Client: My target is a cupin type-2 domain-containing protein from Alphaproteobacteria.

Its sequence is: MIKHFPEVQADPGVTRQVLSDSPDLMVVAFRFQAEGAEGKLHKHPHVQSTYVESGHFVFSVDGKSFEVSPGESFVIPSNAVHGCKCLEPGILIDTFAPRRDDFLMSNP

My starting nanobody, numbered sequentially along the chain, is: EVKLVESGGGLVQPGGSLRLSCAASGSNFSSLGFGWYRQTPGKQRDLVADISRGGVTFYGDSVKGRFTISRDNTKNTVYLQMNSLKPEDTAVYYCYGRRSGRPKYWGQGTQVTVSS

A model of the two together, with the target as the first chain:
Amino acid sequence: MIKHFPEVQADPGVTRQVLSDSPDLMVVAFRFQAEGAEGKLHKHPHVQSTYVESGHFVFSVDGKSFEVSPGESFVIPSNAVHGCKCLEPGILIDTFAPRRDDFLMSNP
Amino acid sequence: EVKLVESGGGLVQPGGSLRLSCAASGSNFSSLGFGWYRQTPGKQRDLVADISRGGVTFYGDSVKGRFTISRDNTKNTVYLQMNSLKPEDTAVYYCYGRRSGRPKYWGQGTQVTVSS
């Protein structure tokens, strides 16, 4: 059965939407709506796999930077400090393991 | 197809400046993003700078404040102004071009050597 989750404001120019979840993993769409929009530097214990559905981005992961194009994917290890900058509007599909419970708060 | 040719590399003293150029031919220049990687033997490539087709820039932490990427759509050329050069900046510098959601194109590289 497909669950429907709301699109929620994240960082300026960025929205997020849970696409699917279980206790063991969650898939989230992050939609970057403008050049220069940023996913702010942060960390979390969840391992993250990021897939570039569309657009173009630069990521920083533990101080190392690289650019990514559609169809590419990479893993961000647990507690690695990471962020990104949107160079061309597009969508990142992030998978978290375990589930990001903070994205399921009662008032999303 | 897009062909990229770098120029402007050379030997320079620490604290000096160089300006790299990347001339593009073949495709519509204004529809592409561009950037620079550098390669030191035995090390992974280091993203130096990127400029989007809309002019949004990115700089690697080790060069921020010292390097400036720019583009001139009338000359189909991308520039990397490198100031306050350090021995650690010694590398082969590769220009790349990218289409939205499409393969990247690479130049052959130009050597920059920072040595006293």
């Amino acid at each position: 059965m497909i669950k429907h989750f709301p699109e929620v404001q994240a960082d300026p120019g960025v929205t997020r939407q849970v696409l699917s979840d279980s206790p063991d993993l969650m898939v989230v769409a992050f939609r970057f709506q403008a050049e220069g929009a940023e996913g702010k530097l942060h960390k979390h214990p969840h391992v993250q796999s990021t897939y570039v559905e569309s657009g173009h981005f630069v990521f920083s992961v533990d101080g190392k930077s690289f650019e990514v194009s559609p169809g590419e994917s990479f893993v961000i290890p647990s507690n690695a400090v990471h962020g990104c900058k949107c160079l061309e509007p597009g969508i990142l599909i992030d998978t978290f393991a375990p589930r990001r419970d903070d994205f399921l708060m009662s008032n999303p | 197809e897009v062909k990229l040719v770098e120029s402007g590399g050379g030997l320079v003293q620490p604290g000096g400046s160089l300006r790299l150029s990347c001339a593009a031919s073949g495709s519509n220049f204004s529809s592409l993003g561009f950037g620079w990687y550098r390669q030191t033997p035995g090390k992974q490539r280091d993203l130096v700078a990127d400029i989007s087709r809309g002019g949004v820039t990115f700089y690697g932490d080790s060069v921020k404040g010292r390097f400036t990427i720019s583009r001139d759509n009338t000359k189909n050329t991308v520039y990397l102004q490198m100031n306050s050069l350090k021995p650690e900046d010694t590398a082969v510098y590769y220009c790349y071009g990218r289409r939205s959601g499409r393969p990247k194109y690479w130049g052959q590289g130009t050597q920059v050597t920072v040595s006293s």

Consultant: All the structures and binding outcomes we discuss are computed, not measured.

Client: Would you expect the first trial's swap, V56S, to help this binder engage the target?

Consultant: No, it is predicted to hinder engagement. The binder's Val56, in CDR2, rests against the target's Glu35 and Leu87. With serine, no reliable binding position emerges. A small polar side chain may be a poor substitute for valine beside that hydrophobic leucine.

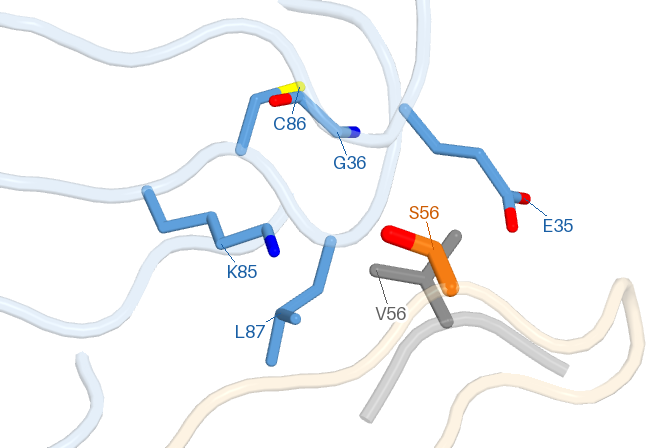
V56S, with the old side chain gray, the new one orange, and target residues including Glu35 and Leu87 blue. The close-ups each come from a single predicted structure, whose polar contacts are dashed; a bond that most other predictions lack is treated as absent in the text.

Client: After G33P, how well does the starting design bind?

Consultant: Less well than before, the prediction says. The binder's Gly33, in CDR1, has no steady contact with the target, and the variant's placement is uncertain, so contacts don't explain this. Proline may restrict a backbone that needs glycine's freedom.

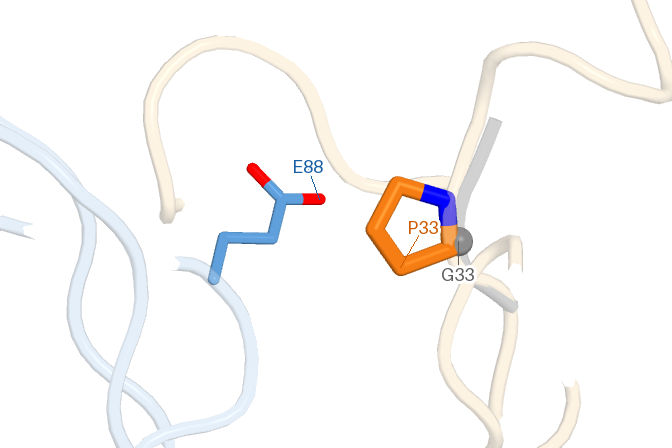
G33P laid onto the earlier design's pose, with target Glu88.

Client: I need a binder at least as good as the best design so far. Does R102K clear that bar?

Consultant: No, its predicted binding falls short. The swap keeps a positive charge in CDR3, yet the variant finds no dependable fit. The binder's Arg102 has no consistent target partner to lose, so the cause is unclear.

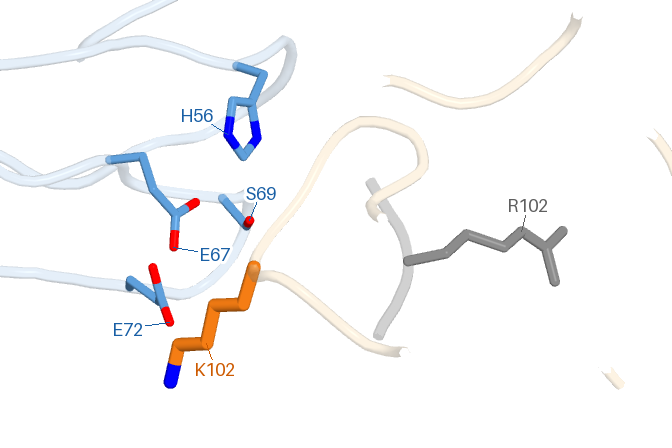
R102K overlaid on the earlier pose, with target His56, Glu67, Ser69 and Glu72.

Client: True or false: R98K strengthens binding.

Consultant: False; modelled binding gets weaker. The binder's Arg98, in CDR3, lies against the target's His56, hydrogen-bonds to it, and forms a salt bridge with target Glu88. Lysine leaves the binder without a convincing position. Charge alone is apparently not enough, and arginine's broad, flat end may matter.

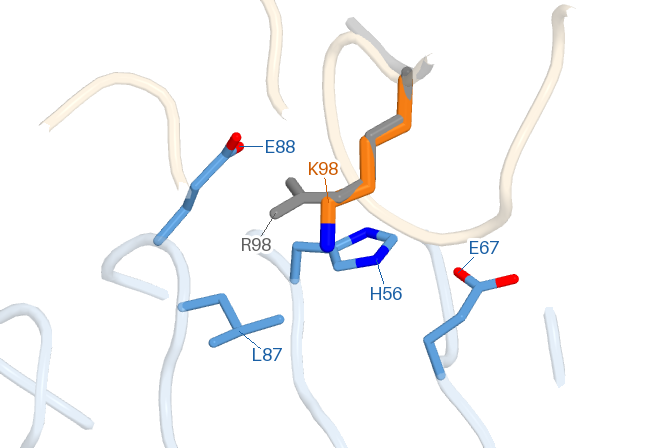
R98K overlaid on the earlier pose, with target residues including His56 and Glu88.

Client: What's S100Y likely to do to binding?

Consultant: Diminish it, going by the prediction. The binder's Ser100, in CDR3, makes no lasting target contact here, and the tyrosine variant cannot be placed reliably. A bulky ring might crowd the loop, but no contact shows that.

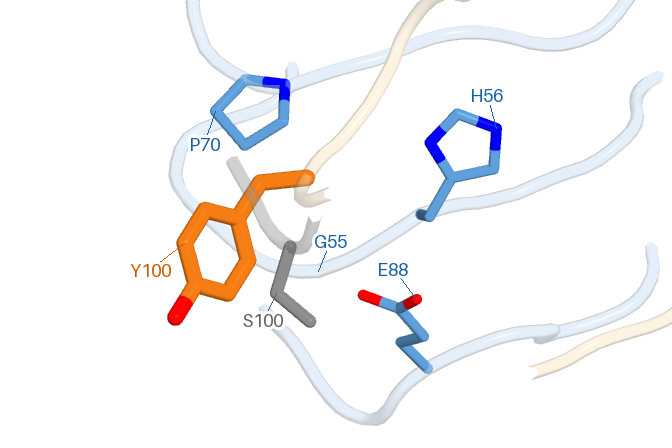
S100Y overlaid on the earlier pose, with target Gly55, His56, Pro70 and Glu88.

Client: Would you expect R98G to help engagement?

Consultant: No, it is expected to hinder it. Glycine removes the whole side chain that meets the target's His56 and Glu88, and no trustworthy arrangement results. Losing those contacts is a plausible cause, perhaps together with a looser CDR3.

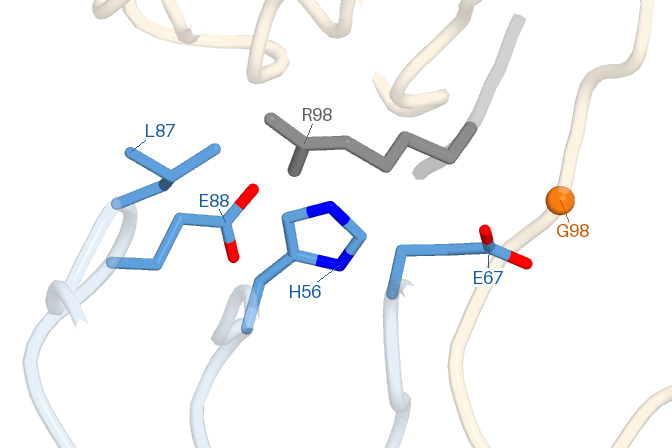
R98G, with target His56, Glu67, Leu87 and Glu88.

Client: After R98V, how well does the nanobody bind?

Consultant: Probably less well, as modelled. How this variant sits on the target is unresolved. Valine is short, branched and nonpolar, so it presumably cannot cover the target's His56 as arginine does.

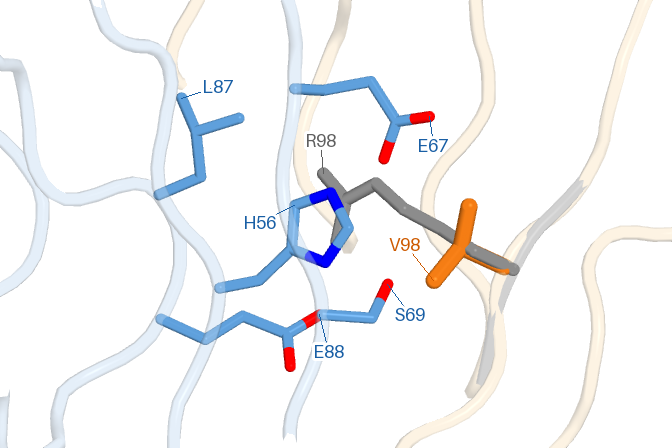
R98V overlaid on the earlier pose, with target residues including His56 and Glu88.

Client: Does G101R at least match the best design so far?

Consultant: No, it is predicted to fall short. The binder's Gly101, in CDR3, only grazes the target's Pro70, and with arginine there is no clear docking position. The loop may lack room for such a long side chain.

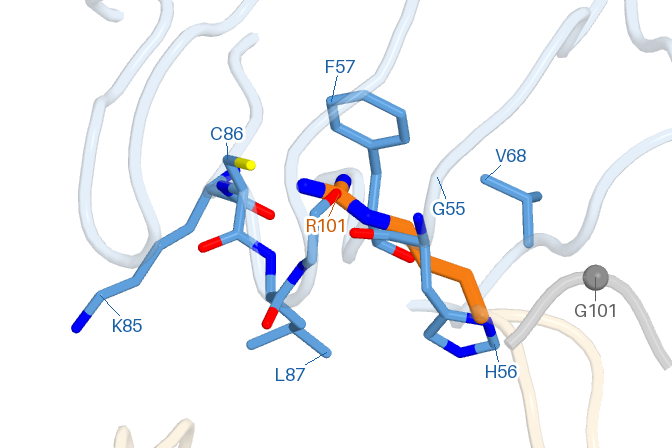
G101R overlaid on the earlier pose, with target residues including His56, Phe57 and Leu87.

Client: True or false: G101P strengthens binding.

Consultant: False; computed binding gets weaker. Glycine's faint touch on target Pro70 gives way to an uncertain placement. Proline is compact but rigid, so backbone freedom may matter here as well as space.

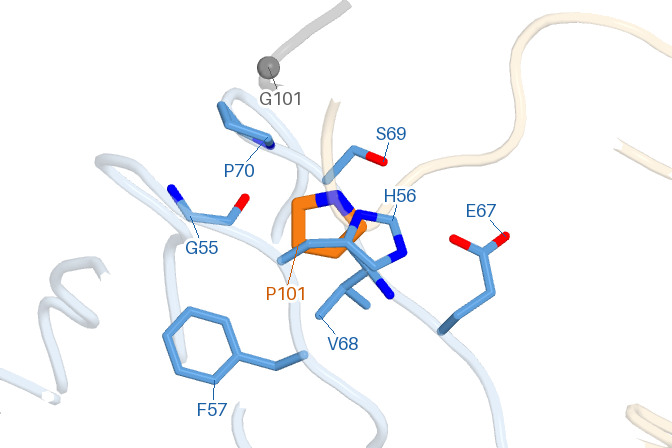
G101P overlaid on the earlier pose, with target residues including Ser69 and Pro70.

Client: What's G101N likely to do?

Consultant: It is predicted to diminish binding. Asparagine could offer hydrogen bonds, but this variant too has no well-defined fit. Since glycine hardly meets the target's Pro70 and three very different replacements all do worse, I infer that its value lies in the loop shape it allows. The starting design remains the best design so far.

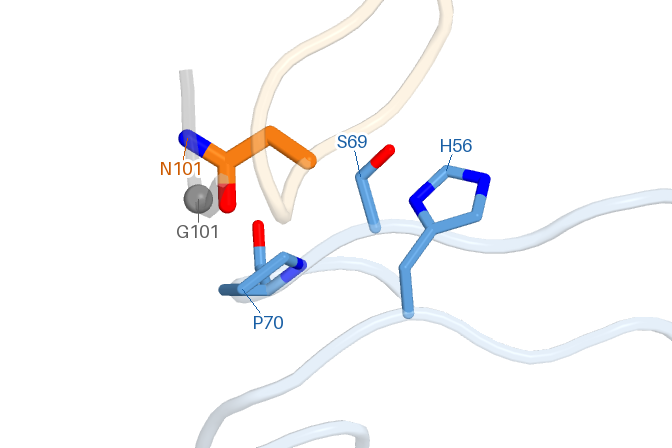
G101N overlaid on the earlier pose, with target His56, Ser69 and Pro70.

Client: Would you expect D50E to help this binder engage the target?

Consultant: Yes, the predicted gain is large, and the swap is carried forward. The binder's Asp50, in CDR2, touches the target's Leu87. Glutamate keeps that contact and also reaches target His56, packing against it and forming a hydrogen bond. The charge is unchanged, so the extra carbon of reach probably makes the difference, despite possible repulsion from the target's nearby Glu67.

Elsewhere, binder Asp61 gains a hydrogen bond to target Ser60, and binder Gly101 and Arg102 gain backbone hydrogen bonds to target Ser69. The binder's Lys104 loses its packing against target Glu67 and its salt bridges to Glu67 and Glu72. The benefit may therefore reflect a wider adjustment of the interface.

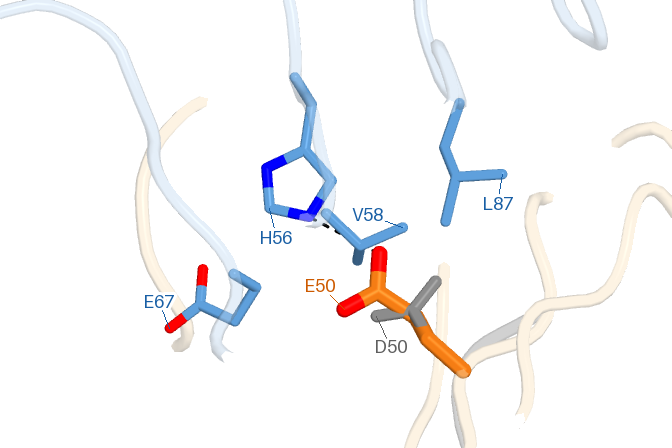
D50E, with target His56, Val58, Glu67 and Leu87.

Client: After R98K on top of D50E, how well does it bind?

Consultant: Far less well, by prediction. The binder's Arg98 still holds the target's His56 and Glu88 in the best design so far, while lysine again yields no credible placement. Glu50 apparently does not make the two positive side chains interchangeable.

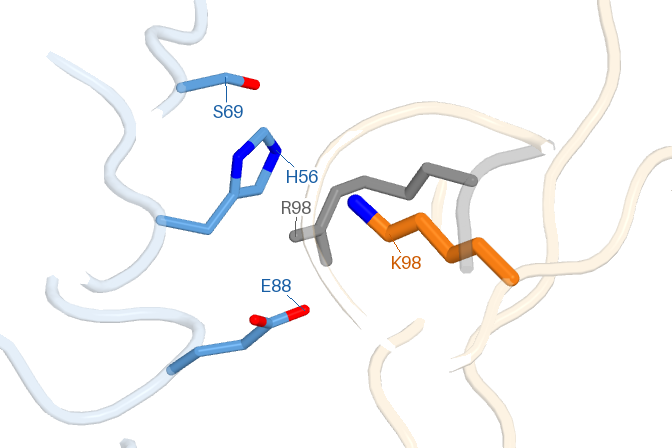
R98K, with target His56, Ser69 and Glu88.

Client: I need something at least as good as the D50E design. Does adding R98Y clear that bar?

Consultant: Yes, it surpasses it in predicted binding, so Tyr98 stays. Tyrosine keeps the packing against target His56 while giving up arginine's hydrogen bond to it and the salt bridge to Glu88. Arginine and tyrosine both have a large, flat group that lysine, valine and glycine lack, which suggests that covering the histidine matters more than charge.

Binder Ser52 now packs against target Glu35, binder Gly54 makes a backbone hydrogen bond to the same residue, and binder Ser100 hydrogen-bonds to the backbone of target Gly55. In exchange, the binder loses Glu50's contact with target Leu87, Arg53's salt bridge with target Glu88, and Asp61's hydrogen bond to target Ser60.

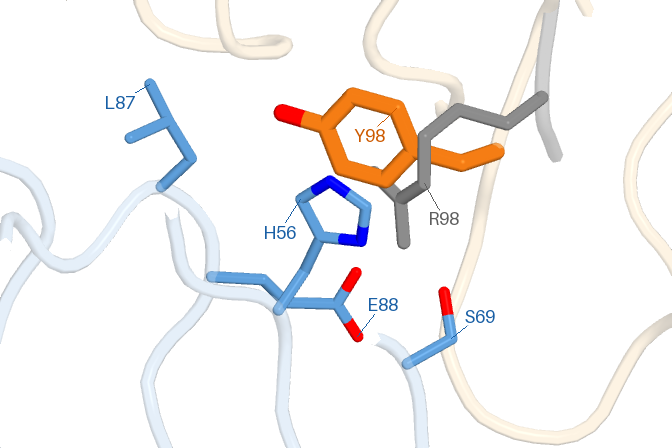
R98Y, with target His56, Ser69, Leu87 and Glu88.

Client: True or false: with Glu50 and Tyr98 in the binder, G33P strengthens binding.

Consultant: False; predicted binding gets much weaker, so glycine stays. Unlike glycine, proline settles against the target's Glu88, and binder Arg45 gains a salt bridge to target Glu67. However, the binder's framework Tyr37 loses its hydrogen bond and packing with Glu67, and its Ser100 loses the bond to target Gly55. The rigid proline may gain a local contact by disturbing more useful ones.

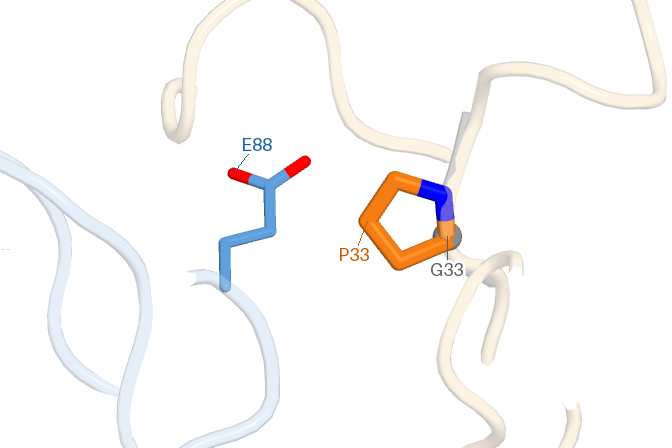
G33P, with target Glu88.

Client: What's F58W likely to do to binding?

Consultant: It is predicted to enhance it, and the swap is kept. The binder's Phe58, in CDR2, lies against the target's Val58 and Ser65. Tryptophan retains both and extends to target Lys85, so its larger ring system probably covers these strands more fully. Binder Leu47 also gains contact with target Glu67, and binder Glu50 with target Val58, while binder Ser100 stops packing against target Gly55.

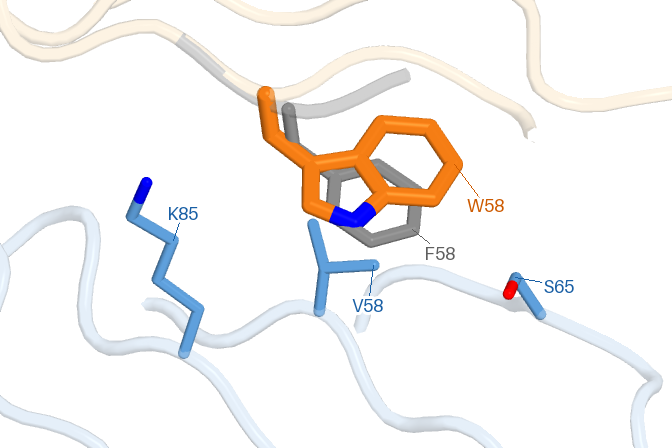
F58W, with target Val58, Ser65 and Lys85.

Client: Would you expect W58M to help that design engage the target?

Consultant: No, it is predicted to hinder engagement greatly. Methionine still touches the target's Val58 and Lys85 but loses Ser65. The binder's Leu47 picks up that serine, while its Lys104 loses a salt bridge to target Glu72 that is back in the best design so far. A slim, flexible chain seems a poor replacement for a broad aromatic face.

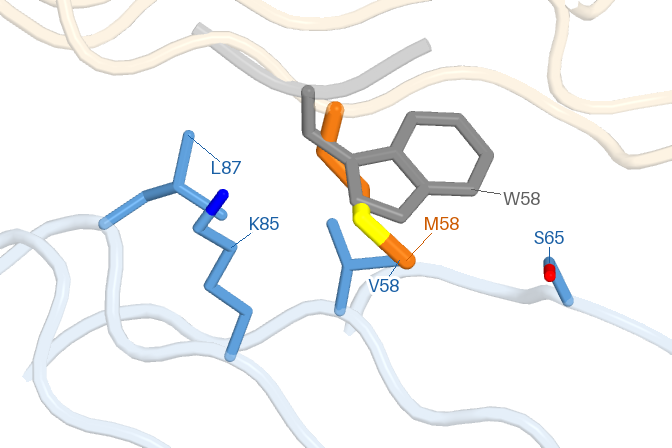
W58M, with target Val58, Ser65, Lys85 and Leu87.

Client: Which design comes out best overall?

Consultant: The one carrying D50E, R98Y and F58W. It is predicted to bind far better than the starting design, and its interface is modelled with confidence.

Its sequence is: EVKLVESGGGLVQPGGSLRLSCAASGSNFSSLGFGWYRQTPGKQRDLVAEISRGGVTWYGDSVKGRFTISRDNTKNTVYLQMNSLKPEDTAVYYCYGYRSGRPKYWGQGTQVTVSS

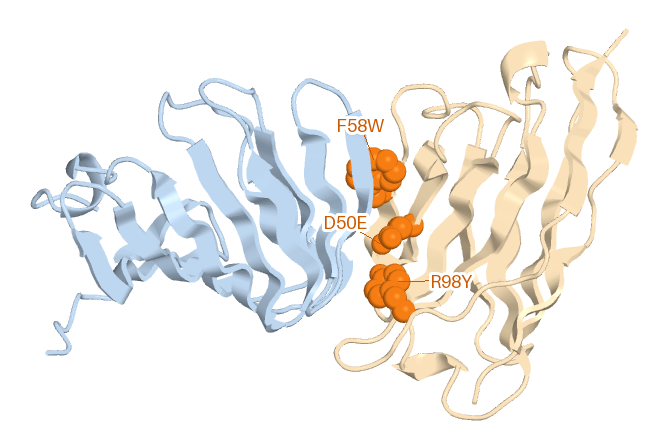
The whole final complex, with the target pale blue, the binder pale orange, and the side chains changed by D50E, F58W and R98Y as orange spheres.

Client: So what does this target want from a binder?

Consultant: The predictions favor close coverage of the target's strands around His56 and Val58. That means glutamate at binder position 50, long enough to hydrogen-bond to the histidine, and a large, flat side chain at 98 to lie against it, with tyrosine the best of those tried. At binder position 58 they favor tryptophan, spanning target Val58, Ser65 and Lys85.

Around that core, the binder's Tyr37, Leu47, Tyr96 and Lys104 gather on target Glu67, and its Ser52, Gly54 and Val56 meet target Glu35. Binder Thr57 adds a hydrogen bond to target Lys85, and binder Ser100 bonds to target Gly55 and Glu88. Most of these supporting positions are never varied, so their preferences remain open.

The predictions favor keeping the binder's glycines at 33 and 101. They disfavor lysine or small residues at 98, methionine at 58, serine at 56, tyrosine at 100 and lysine at 102, although the swaps at 56 and 100 to 102 are tried only on the starting design. At the core positions, reach and shape appear to be better guides than charge alone.